# Editing a nanobody against a bacterial PIN domain-containing protein

The target is a bacterial PIN domain-containing protein.

Target sequence: MYIDTSCLFAFYIYETNSNHVDELINKSPDVFISRLTLIEMLSSLKKRARMNEISNSSVKKIYALFKDHISIGIFQVLDLDSLVFSNAEILLSSTSTPLRTLDALHLAVASENNLKIFTFDKTLIKAAKELQIGTLD

Starting nanobody, numbered sequentially along the chain: QVQLVESGGGLVQAGGSLRLSCAASGSAISIYSMGWYRQAPGKQRDFLAVITSGGKTYYADSVKGRFTISRDNAKNTAYLQMNSLKVEDTAVYYCAAYRVGVGLVIYWGQGTQVTVSS

Computed backbone of the complex, before any changes:
Amino acid sequence: MYIDTSCLFAFYIYETNSNHVDELINKSPDVFISRLTLIEMLSSLKKRARMNEISNSSVKKIYALFKDHISIGIFQVLDLDSLVFSNAEILLSSTSTPLRTLDALHLAVASENNLKIFTFDKTLIKAAKELQIGTLD
Amino acid sequence: QVQLVESGGGLVQAGGSLRLSCAASGSAISIYSMGWYRQAPGKQRDFLAVITSGGKTYYADSVKGRFTISRDNAKNTAYLQMNSLKVEDTAVYYCAAYRVGVGLVIYWGQGTQVTVSS
């Protein structure tokens, strides 16, 4: 399955959905993210620190743990090639759902690799269904 | 609060085997992921292996096929079986316990020395 940053964030920072995310990742044979996810994860952590919800040292510790999990294969990182960008253009042209640029790239990565997407973002779920990209609950 | 104590380190000849133990107290390990790290002098700490609370295992490429992580929740202990040891495996080995989805709480053991002689 391909997971987005909303799911990844709940895996490291306690939220309502954290137990569900933990169970899903433990049951899944392969969990995929992309190079975009690395940047979004760091951006989200720094946003929480600016809001005084976590400390700057916590940002470093969580991101280091995330990188450790990548290095050992808990998360597999997909690259973005020219085909992913071309597919993102096609997806944006084909949907009436108001997709943001990064959301279209996530869908393109998932579609190119024949992966179901798992996300808490309702707009992304709607677009995936419209574009016949598999989703997980 | 969880306290972790590693044991089973020591001196071993290259090609030999050691089994490290990580005994936990203060809380049941059944709700934690258990990991093994090592640090050689002057080097960064390496992440070697993790066993999730559900029993799924992951290994770094450098130890895959030689090391086996396991857990015994009834004994509140995690293990690292190390086979075909090389001089390059010489390091202080650390056990860690963390709970995925609970945030930043990571418990560390004190470390145990493993020395592999040629």

All structures and binding effects here are computed rather than measured, and they may be mistaken.

## Y58→I

What happens when Y58→I replaces a ring in the binder's CDR2 loop? The design ranks lower, so the starting sequence remains the incumbent, the best design so far. Y58 lies against target I72, G73 and I74, whereas the variant cannot be placed reliably on the target. Isoleucine is hydrophobic, but a flat ring may cover this patch better.

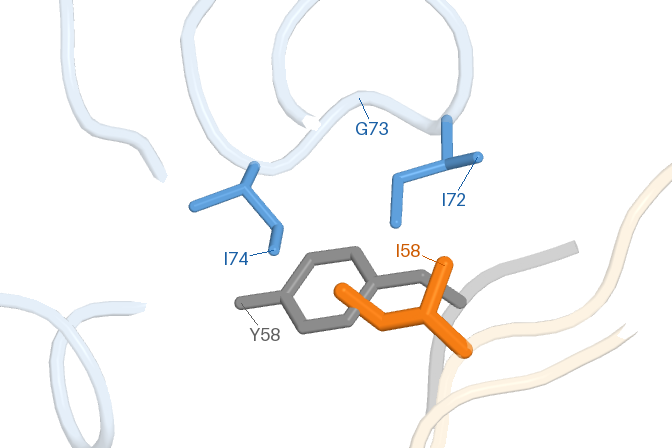
Y58→I beside target I72, G73 and I74, with the old side chain gray, the new one orange and target residues blue. These views use one predicted model apiece and draw its polar contacts as dashes; only those that persist from model to model count as bonds in the text.

## Y59→I + G103→W + I106→V

How does the binder fare with Y59→I + G103→W + I106→V? It ranks about the same, and the incumbent stays. In CDR3, G103 made a backbone hydrogen bond to target Y12. W103 bonds to the backbone of target F11 instead and rests against F11, Y12, L65 and H69.

Binder position 59 still grazes target I72, while 106 loses its faint touch on L65. The hydrogen bonds from binder Y37 to target D68 and from binder Y98 to target H69 also disappear, perhaps cancelling what the tryptophan adds.

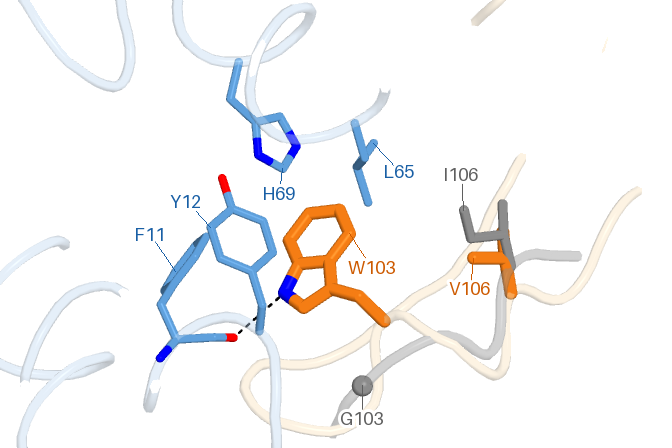
G103→W and I106→V with target F11, Y12, L65 and H69.

## K56→R + V100→L + G101→R

Do the larger side chains of K56→R + V100→L + G101→R suit this target? Together they are predicted to be harmful, and none is kept. In the incumbent, K56 hydrogen-bonds to the backbone of target S28, V100 sits against target F11 and D22, and G101 pairs its backbone with that of F11. The variant has no dependable bound structure, and the loss cannot be assigned to any one edit.

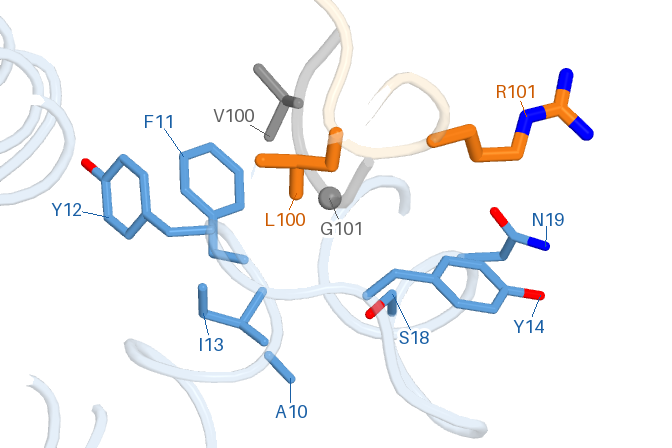
G101→R and V100→L overlaid on the earlier design's pose, near target A10 through Y14, S18 and N19.

## G54→Y

What does G54→Y do in CDR2? It brings a predicted gain and becomes the incumbent. The glycine had no lasting contact, but tyrosine lies across target D22, E23 and N26, and binder T52 now settles against N26 too. Polar side chains such as these have carbon stems that a ring can rest on, so the gain probably comes from covering more of this helix.

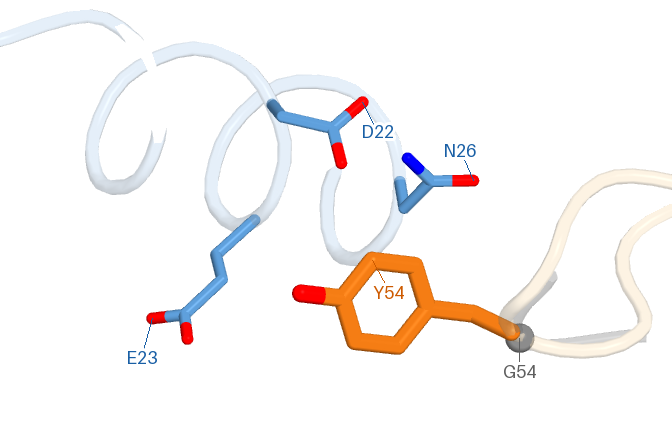
G54→Y beside target D22, E23 and N26.

## V102→L

Does the extra carbon of V102→L matter in CDR3? The edit is predicted to be harmless but no real help, and it is not adopted. Valine only brushed target Y14, and leucine makes no consistent contact. Elsewhere, binder K56 gains a hydrogen bond to the backbone of target N26 while binder T52 stops packing against that residue, possibly an even trade.

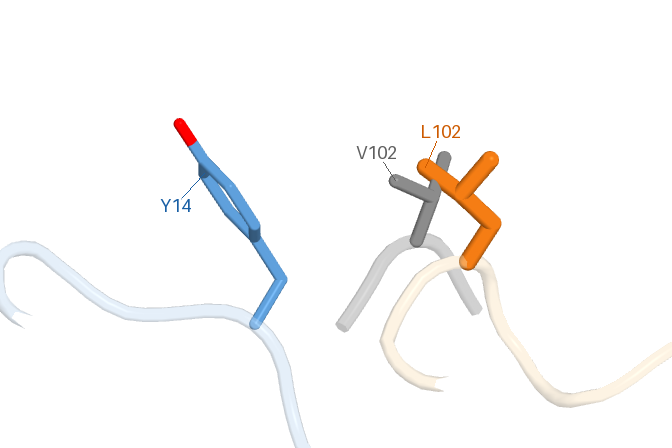
V102→L near target Y14.

## Y58→L

How does leucine serve in CDR2, through Y58→L? This variant is predicted to bind far worse, so tyrosine stays. Where the ring covered target I72, G73 and I74, there is now no trustworthy arrangement to inspect. Taken with the isoleucine result, this suggests that hydrophobicity alone is not enough here and that shape matters.

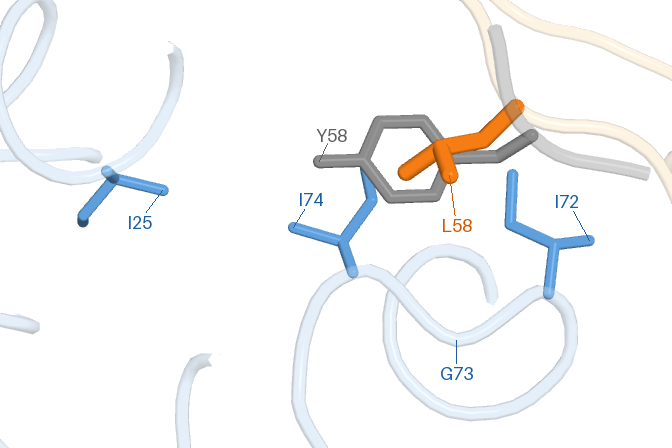
Y58→L with target I25, I72, G73 and I74.

## Y54→L

What follows when Y54→L swaps the newly added ring for a branched chain? The result is inferior by the score, and Y54 is retained. Leucine still meets target N26 but no longer covers D22 and E23. This supports the idea that tyrosine's value lies in its reach across the helix.

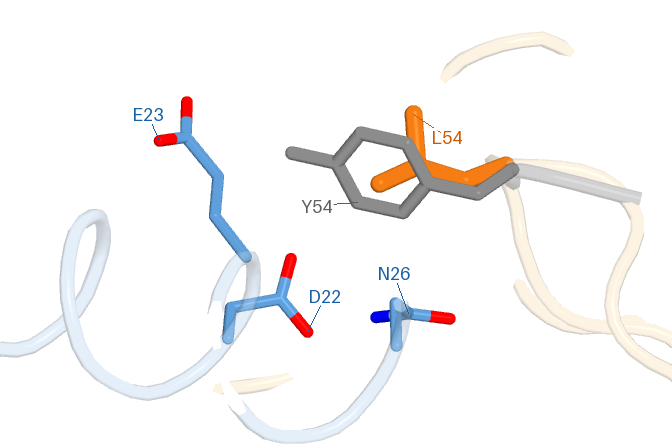
Y54→L next to target D22, E23 and N26.

## K56→T

What is the effect of shortening a CDR2 side chain with K56→T? It is a large predicted loss, and the edit is dropped. Lysine donated a hydrogen bond to the backbone of target S28, in a loop. Threonine can also donate a hydrogen bond but may be too short to reach, although the variant's placement is too uncertain to confirm this.

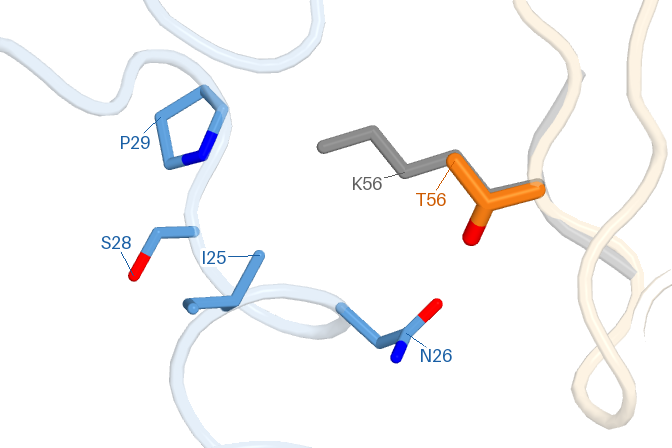
K56→T overlaid on the earlier design's pose, with target I25, N26, S28 and P29.

## Y58→G

And if Y58→G removes a side chain altogether? The design ranks lower, leaving the incumbent in place. Glycine only skims target I72 and I74. Its neighbours adjust: binder V50 meets target I74, K56 gains hydrogen bonds with target I25 and N26, and T52 loses its packing on N26.

The new contacts apparently do not make up for the ring. Still, the loss is smaller than with leucine, hinting that an ill-fitting side chain can cost more than an empty space.

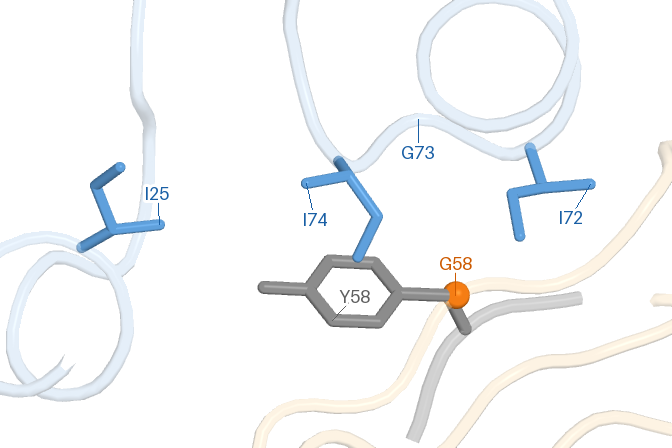
Y58→G beside target I25, I72, G73 and I74.

## G101→I

How does CDR3 respond to G101→I? The variant ranks far lower and is discarded. In the incumbent, G101 forms backbone-to-backbone hydrogen bonds with target F11 and Y14; with isoleucine, no convincing complex emerges. A side chain that branches right beside the backbone may hinder such a close approach.

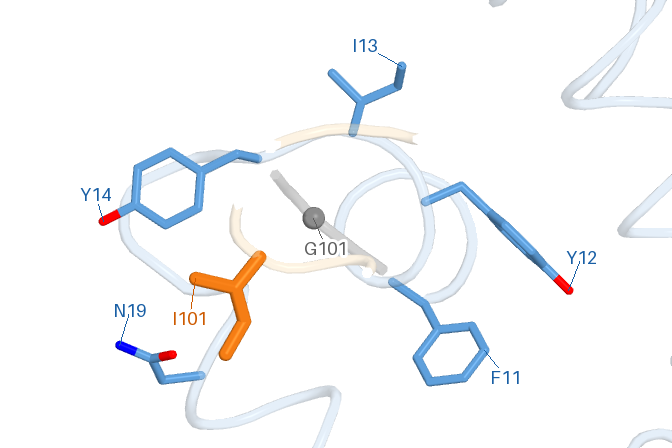
G101→I among target F11, Y12, I13, Y14 and N19.

## Y58→F + G101→Y + L104→I

What comes of combining Y58→F + G101→Y + L104→I? The design is predicted to bind better, and all three edits enter the incumbent. F58 covers target I72, G73 and I74 as tyrosine did, so the hydroxyl seems dispensable. I104 likewise keeps leucine's contacts with target I62 and L65.

The conspicuous change is at binder position 101. Tyrosine pairs its backbone with target Y12, lies against Y12, I13, Y14, S18 and D22, and hydrogen-bonds to N19. Binder K56 also gains a bond to the backbone of target N26. The broad footprint of Y101 is a plausible source of the gain, but this step does not separate the edits.

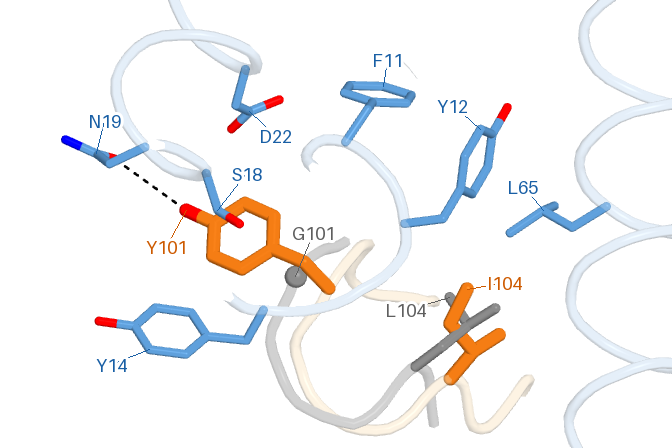
G101→Y and L104→I with target F11, Y12, Y14, S18, N19, D22 and L65.

## V102→L beside Y101

How does V102→L fare in this incumbent? It is now predicted to be very harmful, so valine stays. Valine had no stable contact, and leucine gains one with target Y14. In CDR2, however, T52 loses its packing on target N26, Y54 leaves E23, and K56 loses its bond to the N26 backbone.

The new contact may shift the binder at the other loop's expense. An edit that is neutral in one design need not be neutral in another.

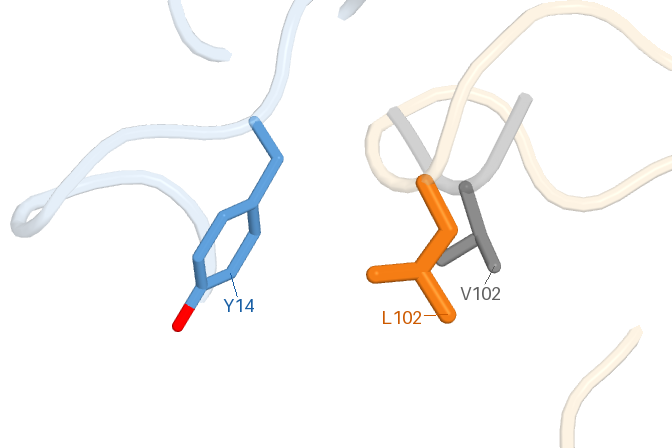
V102→L shown with target Y14.

## T52→V + Y54→N + K56→R

Where does reworking CDR2 with T52→V + Y54→N + K56→R lead? To a large predicted loss, and the set is rejected. V52 still rests on target N26 but lacks the hydroxyl for threonine's hydrogen bond to it. N54 scarcely reaches N26, where tyrosine spanned D22, E23 and N26. R56 bonds to the backbone of target N26, S28 and now P29, but no longer packs against N26.

Losing the ring probably contributes, given the earlier Y54→L result, though the other edits may share the blame.

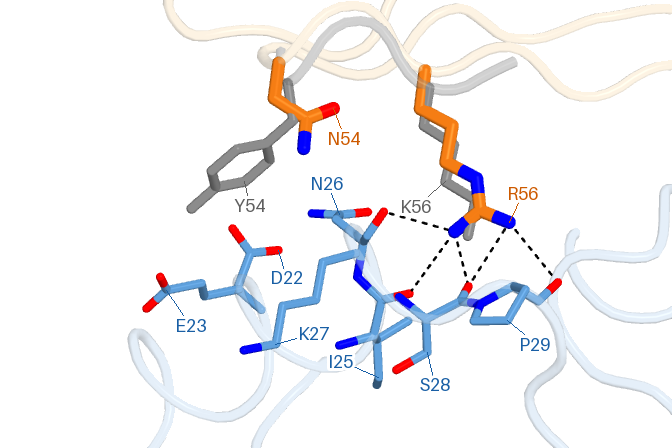
K56→R and Y54→N with target D22, E23 and I25 through P29.

## V100→I

What does the conservative CDR3 edit V100→I achieve? The design is far inferior by the score, and V100 remains. Isoleucine keeps valine's contact with target F11 and adds Y12 and H69. Meanwhile, binder Y101 stops packing against Y12, binder Y98 stops packing against H69, and K56 loses its bond to target N26. The larger residue seems to displace its neighbours from surfaces they already covered.

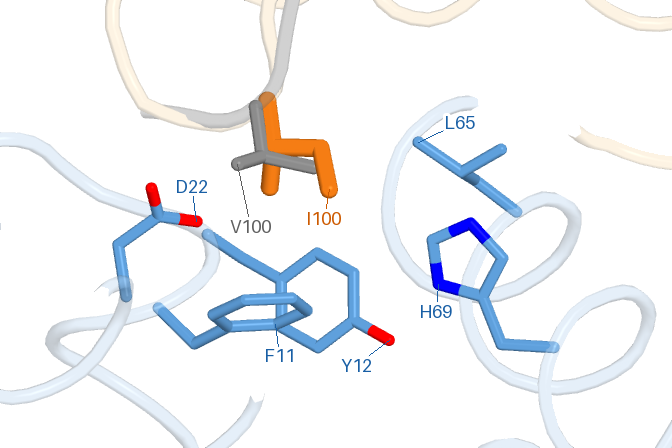
V100→I among target F11, Y12, D22, L65 and H69.

## Y101→R

What does a positive charge do in CDR3, with Y101→R? The variant is predicted to bind much worse and is set aside. Arginine forms a salt bridge with target D22, bonds to the backbone of A10 and F11, and lies along F11 through Y14 and S18.

Gone, though, are tyrosine's hydrogen bonds to target Y12 and N19, along with some CDR2 contacts at target E23 and N26. The salt bridge apparently cannot replace a ring that fits while leaving CDR2 fully engaged.

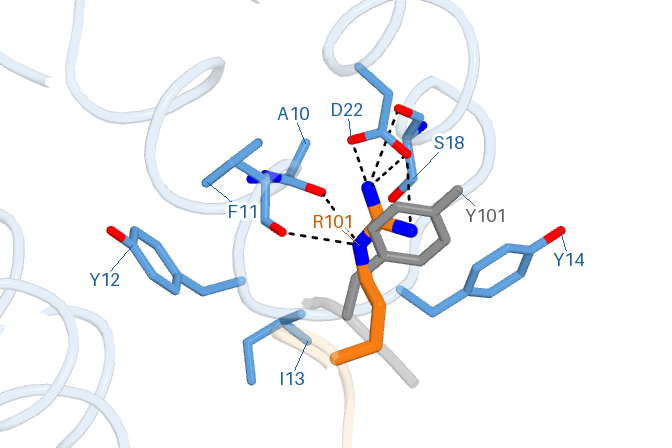
Y101→R with target A10 through Y14, S18 and D22.

## Y59→W

What about a larger ring in CDR2, through Y59→W? It ranks far lower, and the incumbent keeps Y59. Tyrosine had only a glancing contact with target I72, and the variant's position on the target is unresolved. The contacts do not explain so large a loss; tryptophan's bulk might disturb the binder around F58.

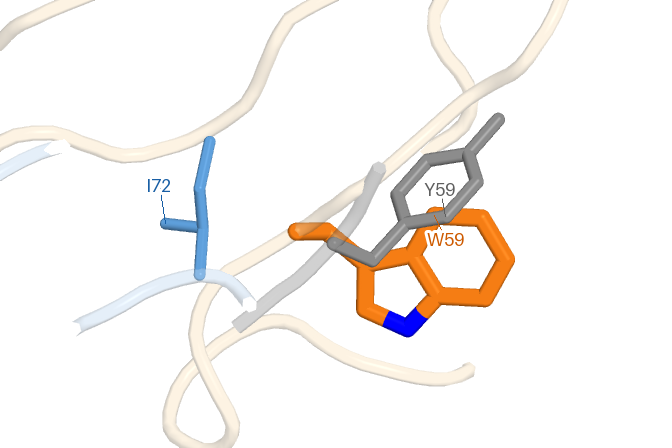
Y59→W near target I72.

## S33→N

Does S33→N, in CDR1, make a difference? It is predicted to be helpful, and this design becomes the incumbent. Neither serine nor asparagine holds a steady contact with the target, so the contacts offer no explanation. Asparagine could support the binder's own loops, but that is conjecture.

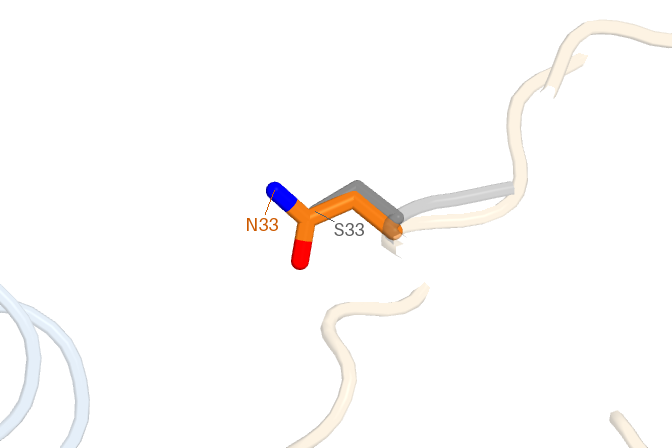
S33→N, with no target residue close enough to be drawn.

## Y98→F

What happens when Y98→F removes a hydroxyl from CDR3? The predicted loss is large, and tyrosine is kept. Y98 leans on target L65 and H69 and hydrogen-bonds to H69. Phenylalanine's side chain cannot form that bond, and the variant finds no reliable binding position. This hydroxyl therefore appears important, unlike the one at binder position 58.

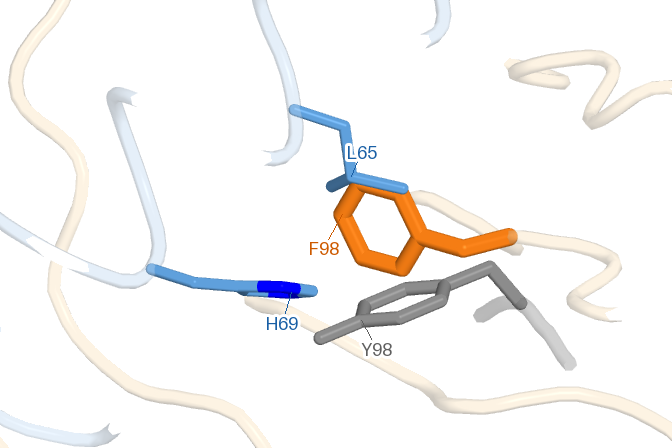
Y98→F beside target L65 and H69.

## The final design and what the target wants

The best design carries S33→N + G54→Y + Y58→F + G101→Y + L104→I. It ranks far higher than the start, and its interface is predicted with confidence.

Final sequence: QVQLVESGGGLVQAGGSLRLSCAASGSAISIYNMGWYRQAPGKQRDFLAVITSYGKTFYADSVKGRFTISRDNAKNTAYLQMNSLKVEDTAVYYCAAYRVYVGIVIYWGQGTQVTVSS

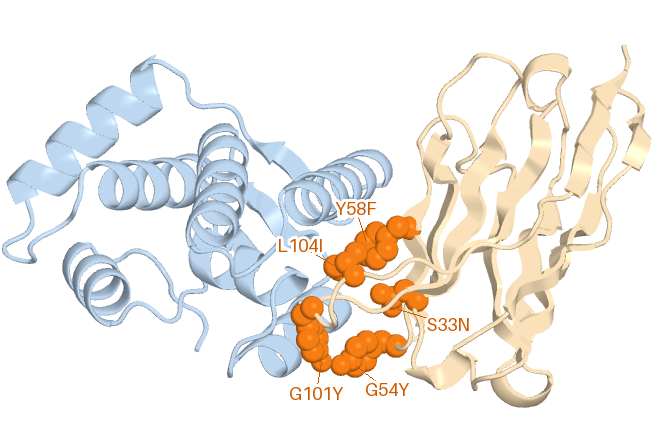
The whole final complex, with the target pale blue, the binder pale orange and side chains that differ from the start as orange spheres.

In CDR2, the predictions favor an aromatic ring at 58 over target I72, G73 and I74, and tyrosine at 54 across D22, E23 and N26. The favored design also has a long hydrogen-bond donor, K56, reaching the backbone of target S28, and a small hydroxyl-bearing residue, T52, bonded to N26. Binder F47 and V50 help cover target I72, and framework Y37 bonds to target D68, though these were never edited.

In CDR3, the predictions favor tyrosine at 98, bonded to target H69, and tyrosine at 101, which in the final model bonds to target N19 and pairs its backbone with F11 and Y14. A compact valine at 100 suits target F11, while leucine or isoleucine at 104 covers I62 and L65. Away from the contacts, asparagine is preferred to serine at binder position 33.

The predictions argue against aliphatic replacements for the rings at 54 and 58, a short residue at 56, isoleucine or arginine at 101, and removal of the hydroxyl at 98. They also disfavor added bulk at 59, 100 and, once Y101 and its companion edits are present, 102. Above all, they favor new contacts that leave the existing ones in both loops in place.